Engineer: The target is a DUF985 domain-containing protein: MTQDRSGTGNSAVALIEQLRLQPHPEGGWYRETWRAGTQPGTGGERAAGTAILFLLRAGESSHWHRVDAEELWIWQAGDPLELRLAESDYAEVTSLRLGADVAQGEAPQGVVPTGHWQATRPLTPDEGAHGWSLVSCVVVPGFDFAGFELAPPGWEPGQDTSGQGTSEKGTPGQE

The starting minibinder is: SKKENEEFFKRFKRLFKELQKAASKEEGEEEIKEIVEKLLEFAEEVSDKDPELAEMIINFAEKFLER

In silico complex, binder last:
């Protein structure tokens, strides 16, 4: 078999196995590849930073979630990835197309500020699709599930406030 | 309610942490099965109150069985 566009890491199943990825609660498949030492002033338990490999198969998504730290998404391979962001429960959703094709407006990296809602999904092209997207995600200070919040399925930030949490109205992004 | 959702999600996070720990062990297969069972029981427990969360828990738990 000759090499083609899918020759390296040619199926998502092979990549998940080769990279030893495990399911993530937000969706997709991950493995922590780096964890820095603890940072003074955090009670001695929080790493200064973490990095993971993260893979989404076509049709999968990273559900709306937020973390109590900054997160850097670094596109590595596969199909482009849409990164959607919202500053708060009520803020307008913005998006960024992560990928290698800078000439077509794709960004190789995207930053999610602390506490912003984030969601991602592969953007599967009509032709030449890999069927998966692979990124690195770096979280500073390091990722901790104590600071991880997953939104209910079907919830989205923005104009529809009826499906959001029961916190007091009128304070977008403060709660 | 948001309070109920937070309590359910805290339980999910604890079980997830146990599952990650078990999955990092070379001898963790039996423990993984036990924790997956707990996750599926938890999904059933919450299904009346939050069927979408229950489905999310099931989808997550079943991926561990695919491996």
């Amino acid at each position: 078999m000759t090499q083609d566009r899918s020759g390296t890491g040619n199926s998502a199943v092979a990549l998940i196995e080769q990279l030893r990825l495990q399911p993530h609660p937000e969706g997709g498949w991950y493995r922590e590849t780096w964890r820095a030492g603890t940072q003074p002033g955090t009670g001695g338990e929080r790493a200064a930073g973490t990095a993971i490999l993260f893979l989404l198969r076509a049709g999968e998504s990273s559900h709306w979630h937020r973390v109590d730290a900054e997160e850097l998404w670094i596109w590595q391979a596969g199909d482009p990835l849409e990164l959607r962001l919202a500053e708060s429960d009520y803020a307008e959703v913005t998006s960024l197309r992560l990928g290698a094709d800078v000439a077509q407006g794709e960004a190789p990296q995207g930053v999610v500020p602390t506490g912003h809602w984030q969601a991602t999904r592969p953007l599967t092209p009509d032709e030449g699709a890999h069927g998966w997207s692979l990124v690195s995600c770096v979280v500073v200070p390091g990722f901790d599930f104590a600071g991880f919040e997953l939104a209910p399925p079907g919830w989205e930030p923005g104009q529809d406030t009826s499906g959001q949490g029961t916190s007091e109205k009128g304070t977008p992004g403060q709660e | 309610s948001k309070k109920e959702n937070e309590e359910f999600f805290k339980r999910f996070k604890r079980l997830f942490k146990e599952l990650q720990k078990a999955a990092s062990k070379e001898e963790g297969e039996e423990e993984i099965k036990e924790i997956v069972e707990k996750l599926l029981e938890f999904a059933e427990e919450v299904s009346d109150k939050d069927p979408e969360l229950a489905e999310m828990i099931i989808n997550f738990a079943e991926k561990f069985l695919e491996r």

Analyst: All structures, gains, losses and neutral results described here are computed estimates rather than measurements.

Engineer: True or false: p.Lys2Ser changes the starting design's binding very little.

Analyst: True, as predicted. In the binder's first helix, neither lysine nor serine at this position keeps a steady hold on the target. The starting design remains the running best.

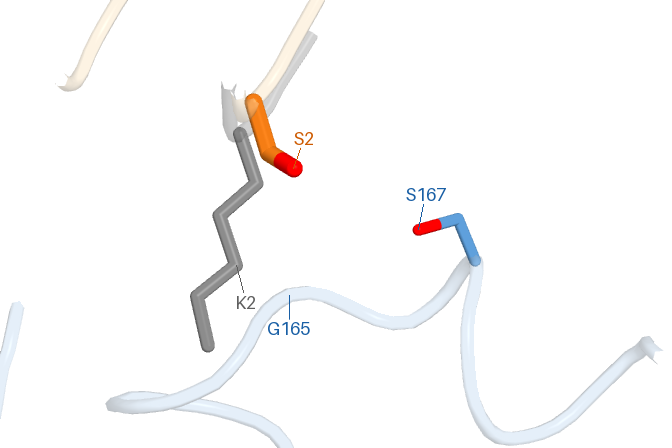
The p.Lys2Ser site, with the old side chain gray, the new one orange, and target Gly165 and Ser167 blue. Dashes in these pictures mark polar contacts in a single prediction; the text follows the consensus of the predictions, so the two can differ.

Engineer: Determine whether binding rises after p.Ala23Ser.

Analyst: No, predicted binding stays flat. Binder Ala23 only grazes target Gln22, and the serine candidate cannot be placed reliably, so its contacts offer no explanation.

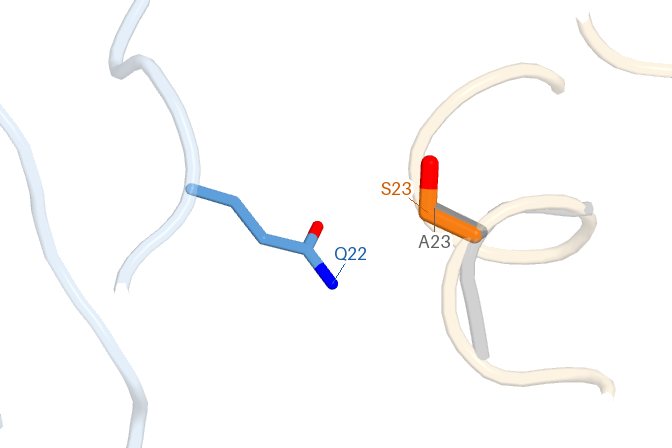
The p.Ala23Ser candidate laid onto the earlier pose, with target Gln22.

Engineer: With p.Lys2Asp, would the binder hold on more firmly?

Analyst: No, it is expected to hold about as firmly. Aspartate finds no lasting partner either. Binder Arg67 gains a hydrogen bond to target Gln22 without evident benefit, and the running best is unchanged.

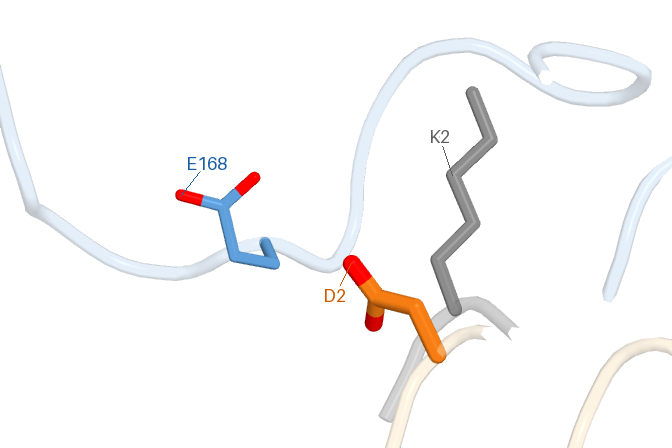
An overlay of p.Lys2Asp, with target Glu168.

Engineer: Does p.Phe64Trp make a better or a worse binder?

Analyst: A better one, by prediction. In the binder's third helix, Phe64 rests against target Pro23, while tryptophan reaches both Pro23 and Gln22. Its larger ring probably covers more of this surface. This candidate becomes the running best.

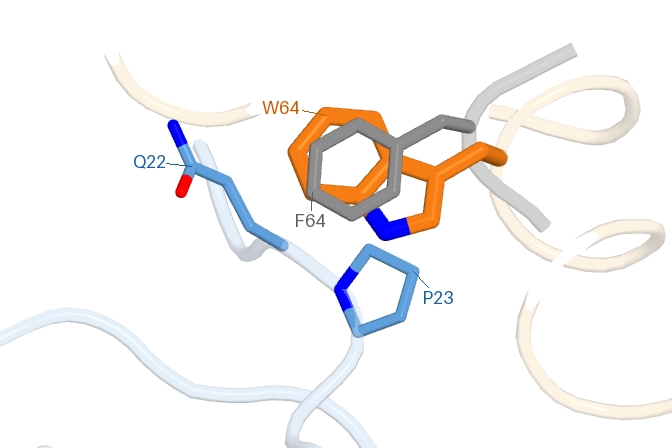
The p.Phe64Trp site, with target Gln22 and Pro23.

Engineer: Does p.Glu66Met tend to improve or spoil binding?

Analyst: It seems to do neither in the predictions. Binder Glu66 forms a salt bridge with target Arg57, whereas methionine has no stable contact. That charge pair apparently adds little. The substitution is not kept.

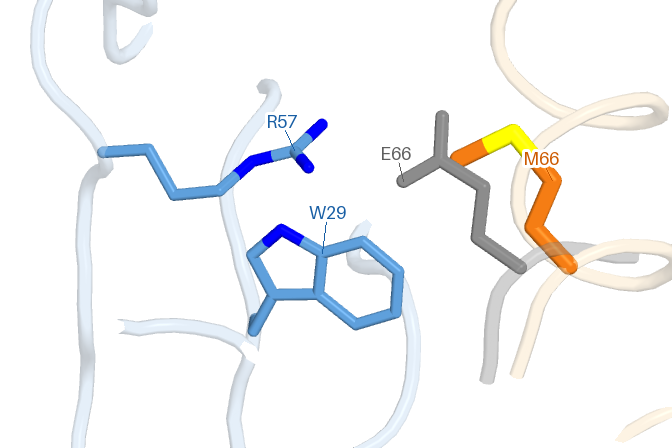
The p.Glu66Met site, with target Trp29 and Arg57.

Engineer: Predict the direction in which p.Phe9Tyr shifts affinity.

Analyst: Neither direction; computed affinity is about the same. Binder Phe9 lies against target Glu149 and Leu150, while tyrosine only skims Leu150 through Pro153. Binder Leu53 also loses target Pro153. The added hydroxyl seems tolerated, but phenylalanine stays.

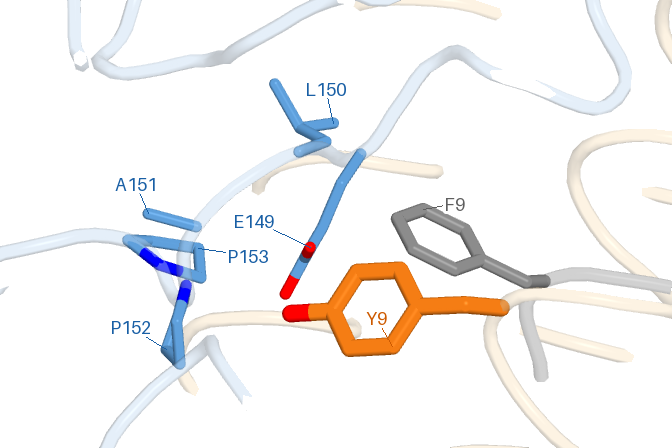
The p.Phe9Tyr site, with target Glu149 through Pro153.

Engineer: True or false: compared with the running best, p.Phe60Val changes binding very little.

Analyst: False; predicted binding deteriorates. Binder Phe60 spans target Pro23, His24 and Pro25, but valine hardly reaches Pro25. The binder shifts, gaining contacts through its Phe9 and losing others through Phe12 and Lys13. Valine is probably too small to replace the ring, so Phe60 stays.

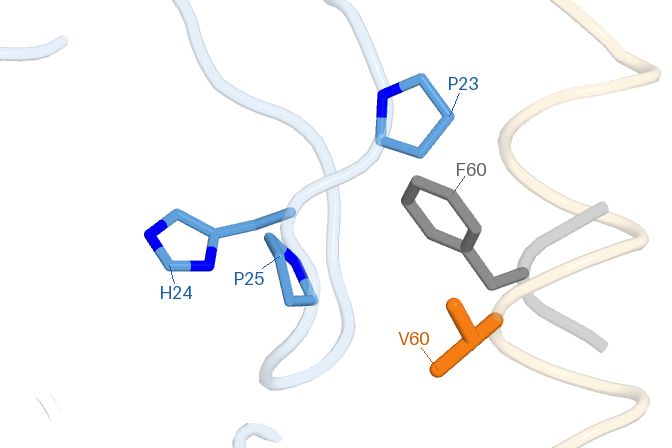
The p.Phe60Val site, with target Pro23, His24 and Pro25.

Engineer: Determine whether binding rises after p.Ser1Ala + p.Lys13Arg.

Analyst: No, predicted binding falls. Binder position 1 has no lasting contact either way. Binder Lys13 leans on target Phe145 and hydrogen-bonds to its backbone, and arginine does neither despite sharing the charge. That loss is a plausible cause, though the substitutions are not separated. Both are dropped.

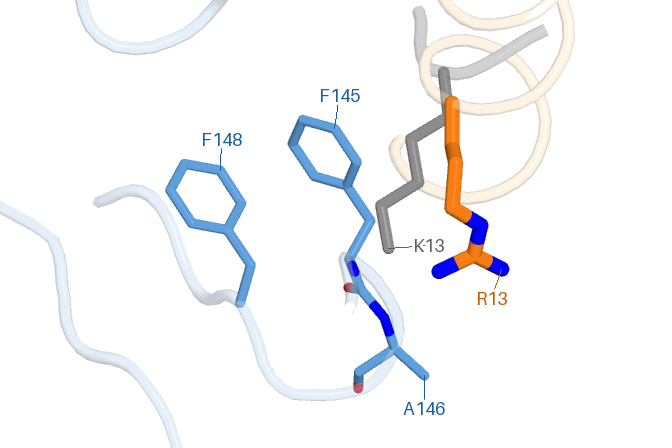
The p.Lys13Arg site, with target Phe145, Ala146 and Phe148.

Engineer: Would p.Gln20Met give a firmer hold?

Analyst: Yes, a far firmer one is predicted. Binder Gln20 hydrogen-bonds to target Tyr30, whereas methionine nestles among Pro25, Tyr30 and Phe145. A flexible, nonpolar chain probably suits those rings better than an amide does. The pose also shifts: binder Phe9 gains target Ala151, Pro152 and Pro153, while binder Phe12 and Lys13 release target Pro25 and Phe145, respectively. This is the new running best.

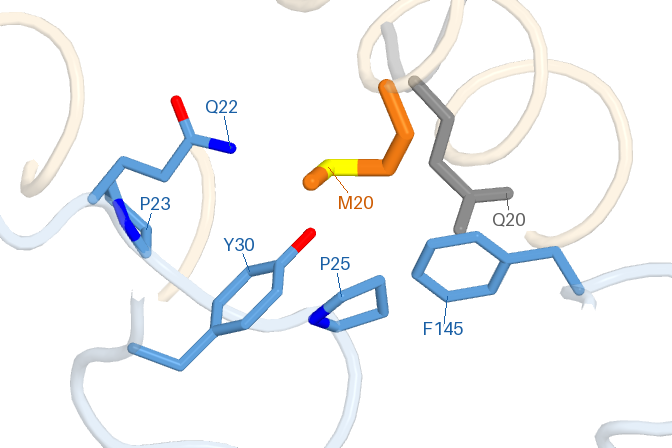
An overlay of p.Gln20Met, with target Pro25, Tyr30 and Phe145.

Engineer: Assess whether p.Phe9Gln + p.Glu52Asp makes a better or a worse binder.

Analyst: A far worse one, as modelled. Binder Phe9 covers target Leu150 through Pro153, but glutamine merely brushes Leu150. At binder position 52, the shorter aspartate keeps target Pro153 but loses a salt bridge to Lys169. The pose moves, and binder Met20 loses target Pro25. Either substitution could be responsible, and neither is kept.

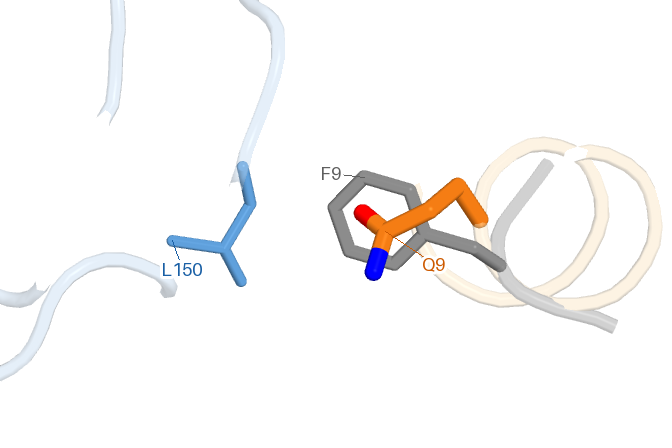
An overlay of p.Phe9Gln, with target Leu150.

Engineer: Tell me whether p.Met20Ile tends to improve or spoil binding.

Analyst: It tends to spoil predicted binding. Isoleucine retains target Pro25 and Phe145 but misses Tyr30. Being nonpolar seems insufficient here, and methionine's longer, unbranched chain may be what spans the patch. Binder Met20 stays.

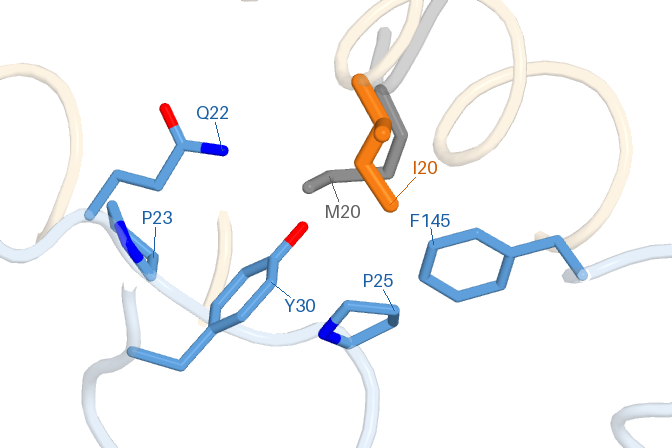
The p.Met20Ile site, with target Pro25, Tyr30 and Phe145.

Engineer: Which way does p.Phe9Asp + p.Phe16Gln shift affinity?

Analyst: Downward; predicted affinity drops steeply. Binder Phe9 covers target Leu150 through Pro153, and binder Phe16 meets target Pro25, Phe148 and Leu150. The candidate's placement is too uncertain to assign new contacts. Polar replacements probably suit these nonpolar surfaces poorly, but their separate effects are unknown. Both are discarded.

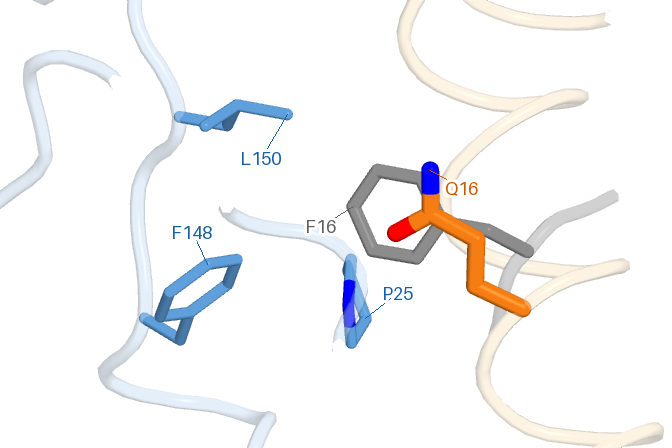
The p.Phe16Gln site, with target Pro25, Phe148 and Leu150.

Engineer: True or false: p.Phe12Tyr + p.Lys63Arg changes binding very little.

Analyst: False; predicted binding improves. Either ring at binder position 12 only grazes target Leu150. Binder Arg63 keeps lysine's contacts with target Pro23 and Trp29, adds Gly27, and hydrogen-bonds to the backbone of His24 and Gly28. Binder Met56 also gains target Leu150. Arginine's broad, hydrogen-donating tip may explain the gain, but no candidate isolates it. Both substitutions enter the running best.

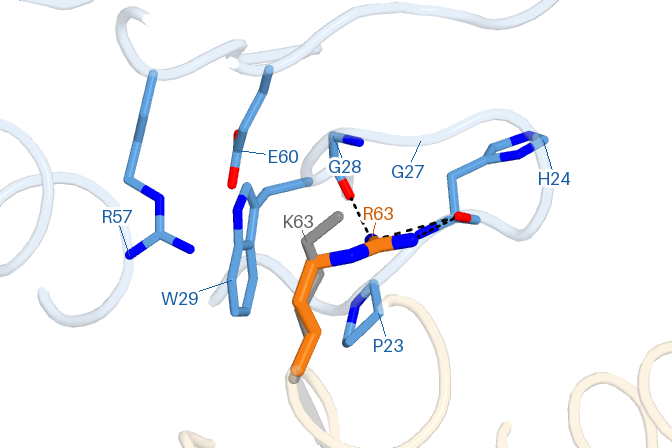
The p.Lys63Arg site, with target Pro23, His24, Gly27, Gly28 and Trp29.

Engineer: Determine whether binding rises after p.Phe16Ser.

Analyst: No, computed binding falls. Serine still meets target Pro25 but gives up Phe148 and Leu150, and binder Met56 loses target Leu150 too. The large ring appears to bridge separate stretches of the target chain, and it stays.

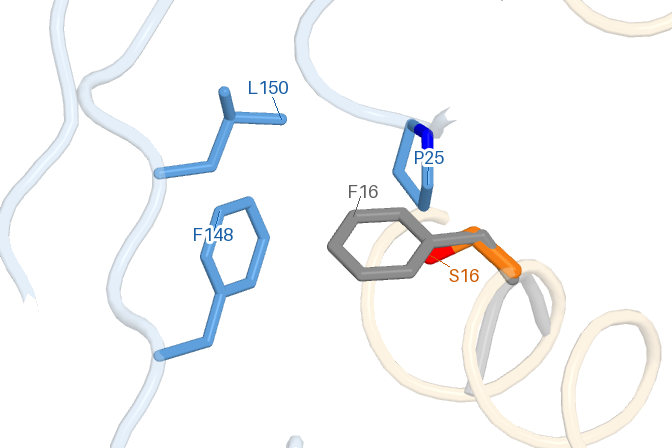
The p.Phe16Ser site, with target Pro25, Phe148 and Leu150.

Engineer: With p.Lys13Phe, would the binder grip more firmly?

Analyst: No, far less firmly, by prediction. Binder Lys13 now forms a salt bridge with target Glu175, which phenylalanine trades for packing against Phe148 and Leu150. Binder Phe16 exchanges target Leu150 for Phe145, while binder Met20 and Lys2 lose target Pro25 and Glu168, respectively. The new ring may compete for surface its neighbours already use. Lysine stays.

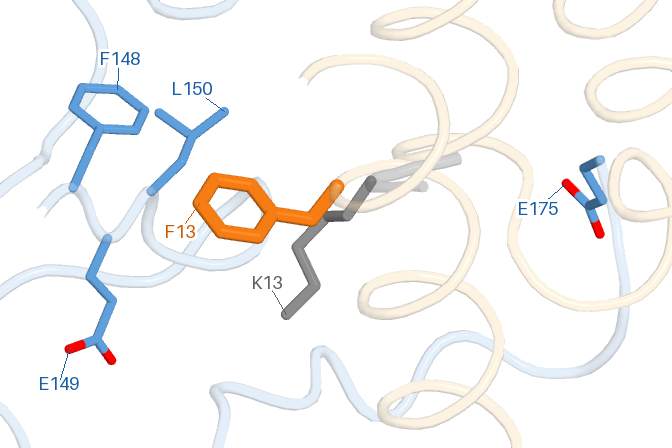
The p.Lys13Phe site, with target Phe148, Leu150 and Glu175.

Engineer: Is the binder better or worse with p.Lys2Trp + p.Lys10Asn?

Analyst: Neither; it is predicted to stay comparable. Binder Lys2 touches target Glu168, and tryptophan touches Ser167 instead. Binder Asn10 lacks lysine's faint contact with target Glu175. These contacts seem peripheral, and the pair is not carried forward.

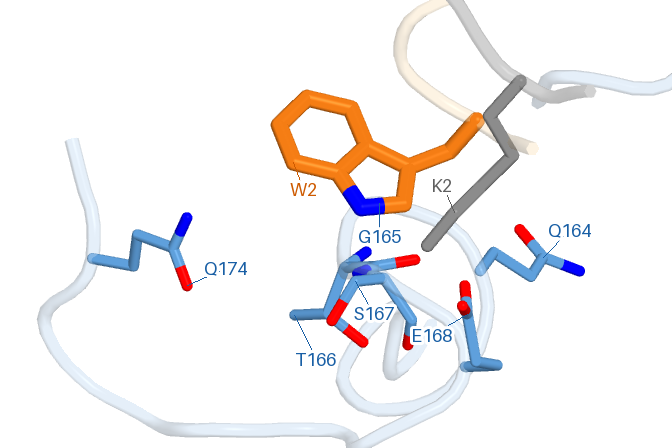
The p.Lys2Trp site, with target Ser167 and Glu168.

Engineer: On the current running best, does p.Glu66Met tend to improve or spoil binding?

Analyst: Again, it seems to do neither to predicted binding. Both side chains lie against target Trp29, but methionine forfeits the salt bridge with Arg57, and binder Lys2 loses target Glu168. Neither contact appears essential. Glutamate stays.

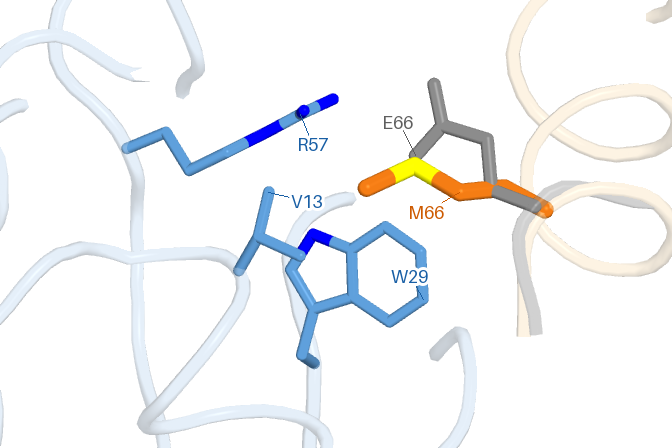
The p.Glu66Met site, with target Val13, Trp29 and Arg57.

Engineer: Which design is best overall?

Analyst: The one carrying p.Phe12Tyr + p.Gln20Met + p.Lys63Arg + p.Phe64Trp. It is predicted to bind far better than the start, with a confidently modelled interface.

Its sequence is: SKKENEEFFKRYKRLFKELMKAASKEEGEEEIKEIVEKLLEFAEEVSDKDPELAEMIINFAERWLER

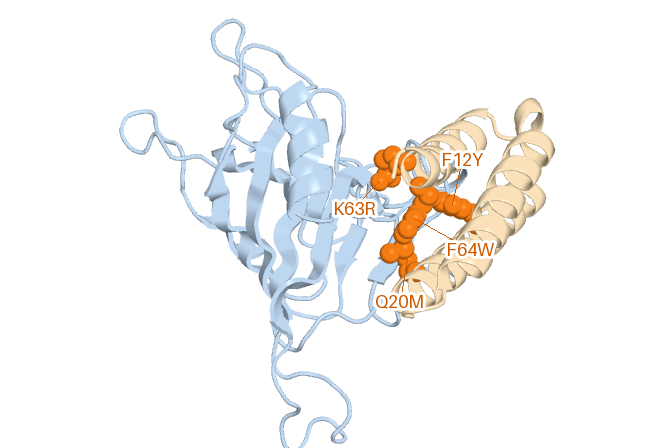
The final complex, with the target pale blue, the binder pale orange, and side chains that differ from the start as orange spheres.

Engineer: What does this target want from a binder?

Analyst: The predictions favor large nonpolar side chains over its prolines and aromatic rings. On the binder's first helix, that means an aromatic ring at position 9 for target Leu150 through Pro153, phenylalanine at 16 for target Pro25, Phe148 and Leu150, and methionine at 20 for target Pro25, Tyr30 and Phe145.

On the third helix, they favor binder Phe60 and Trp64 over target Gln22 through Pro25. Binder Arg63 adds hydrogen bonds to the target backbone, though its benefit is seen only alongside binder Tyr12. Binder Glu52, Leu53 and Met56 surround target Pro153, but none is varied alone.

The predictions argue against shrinking binder Phe16 or Phe60, putting isoleucine or glutamine at 20, or replacing Lys13 with arginine or phenylalanine. Glutamine and aspartate at 9 also fare badly, though only paired substitutions show this. The changes tried at binder positions 2, 10, 23 and 66 make little difference.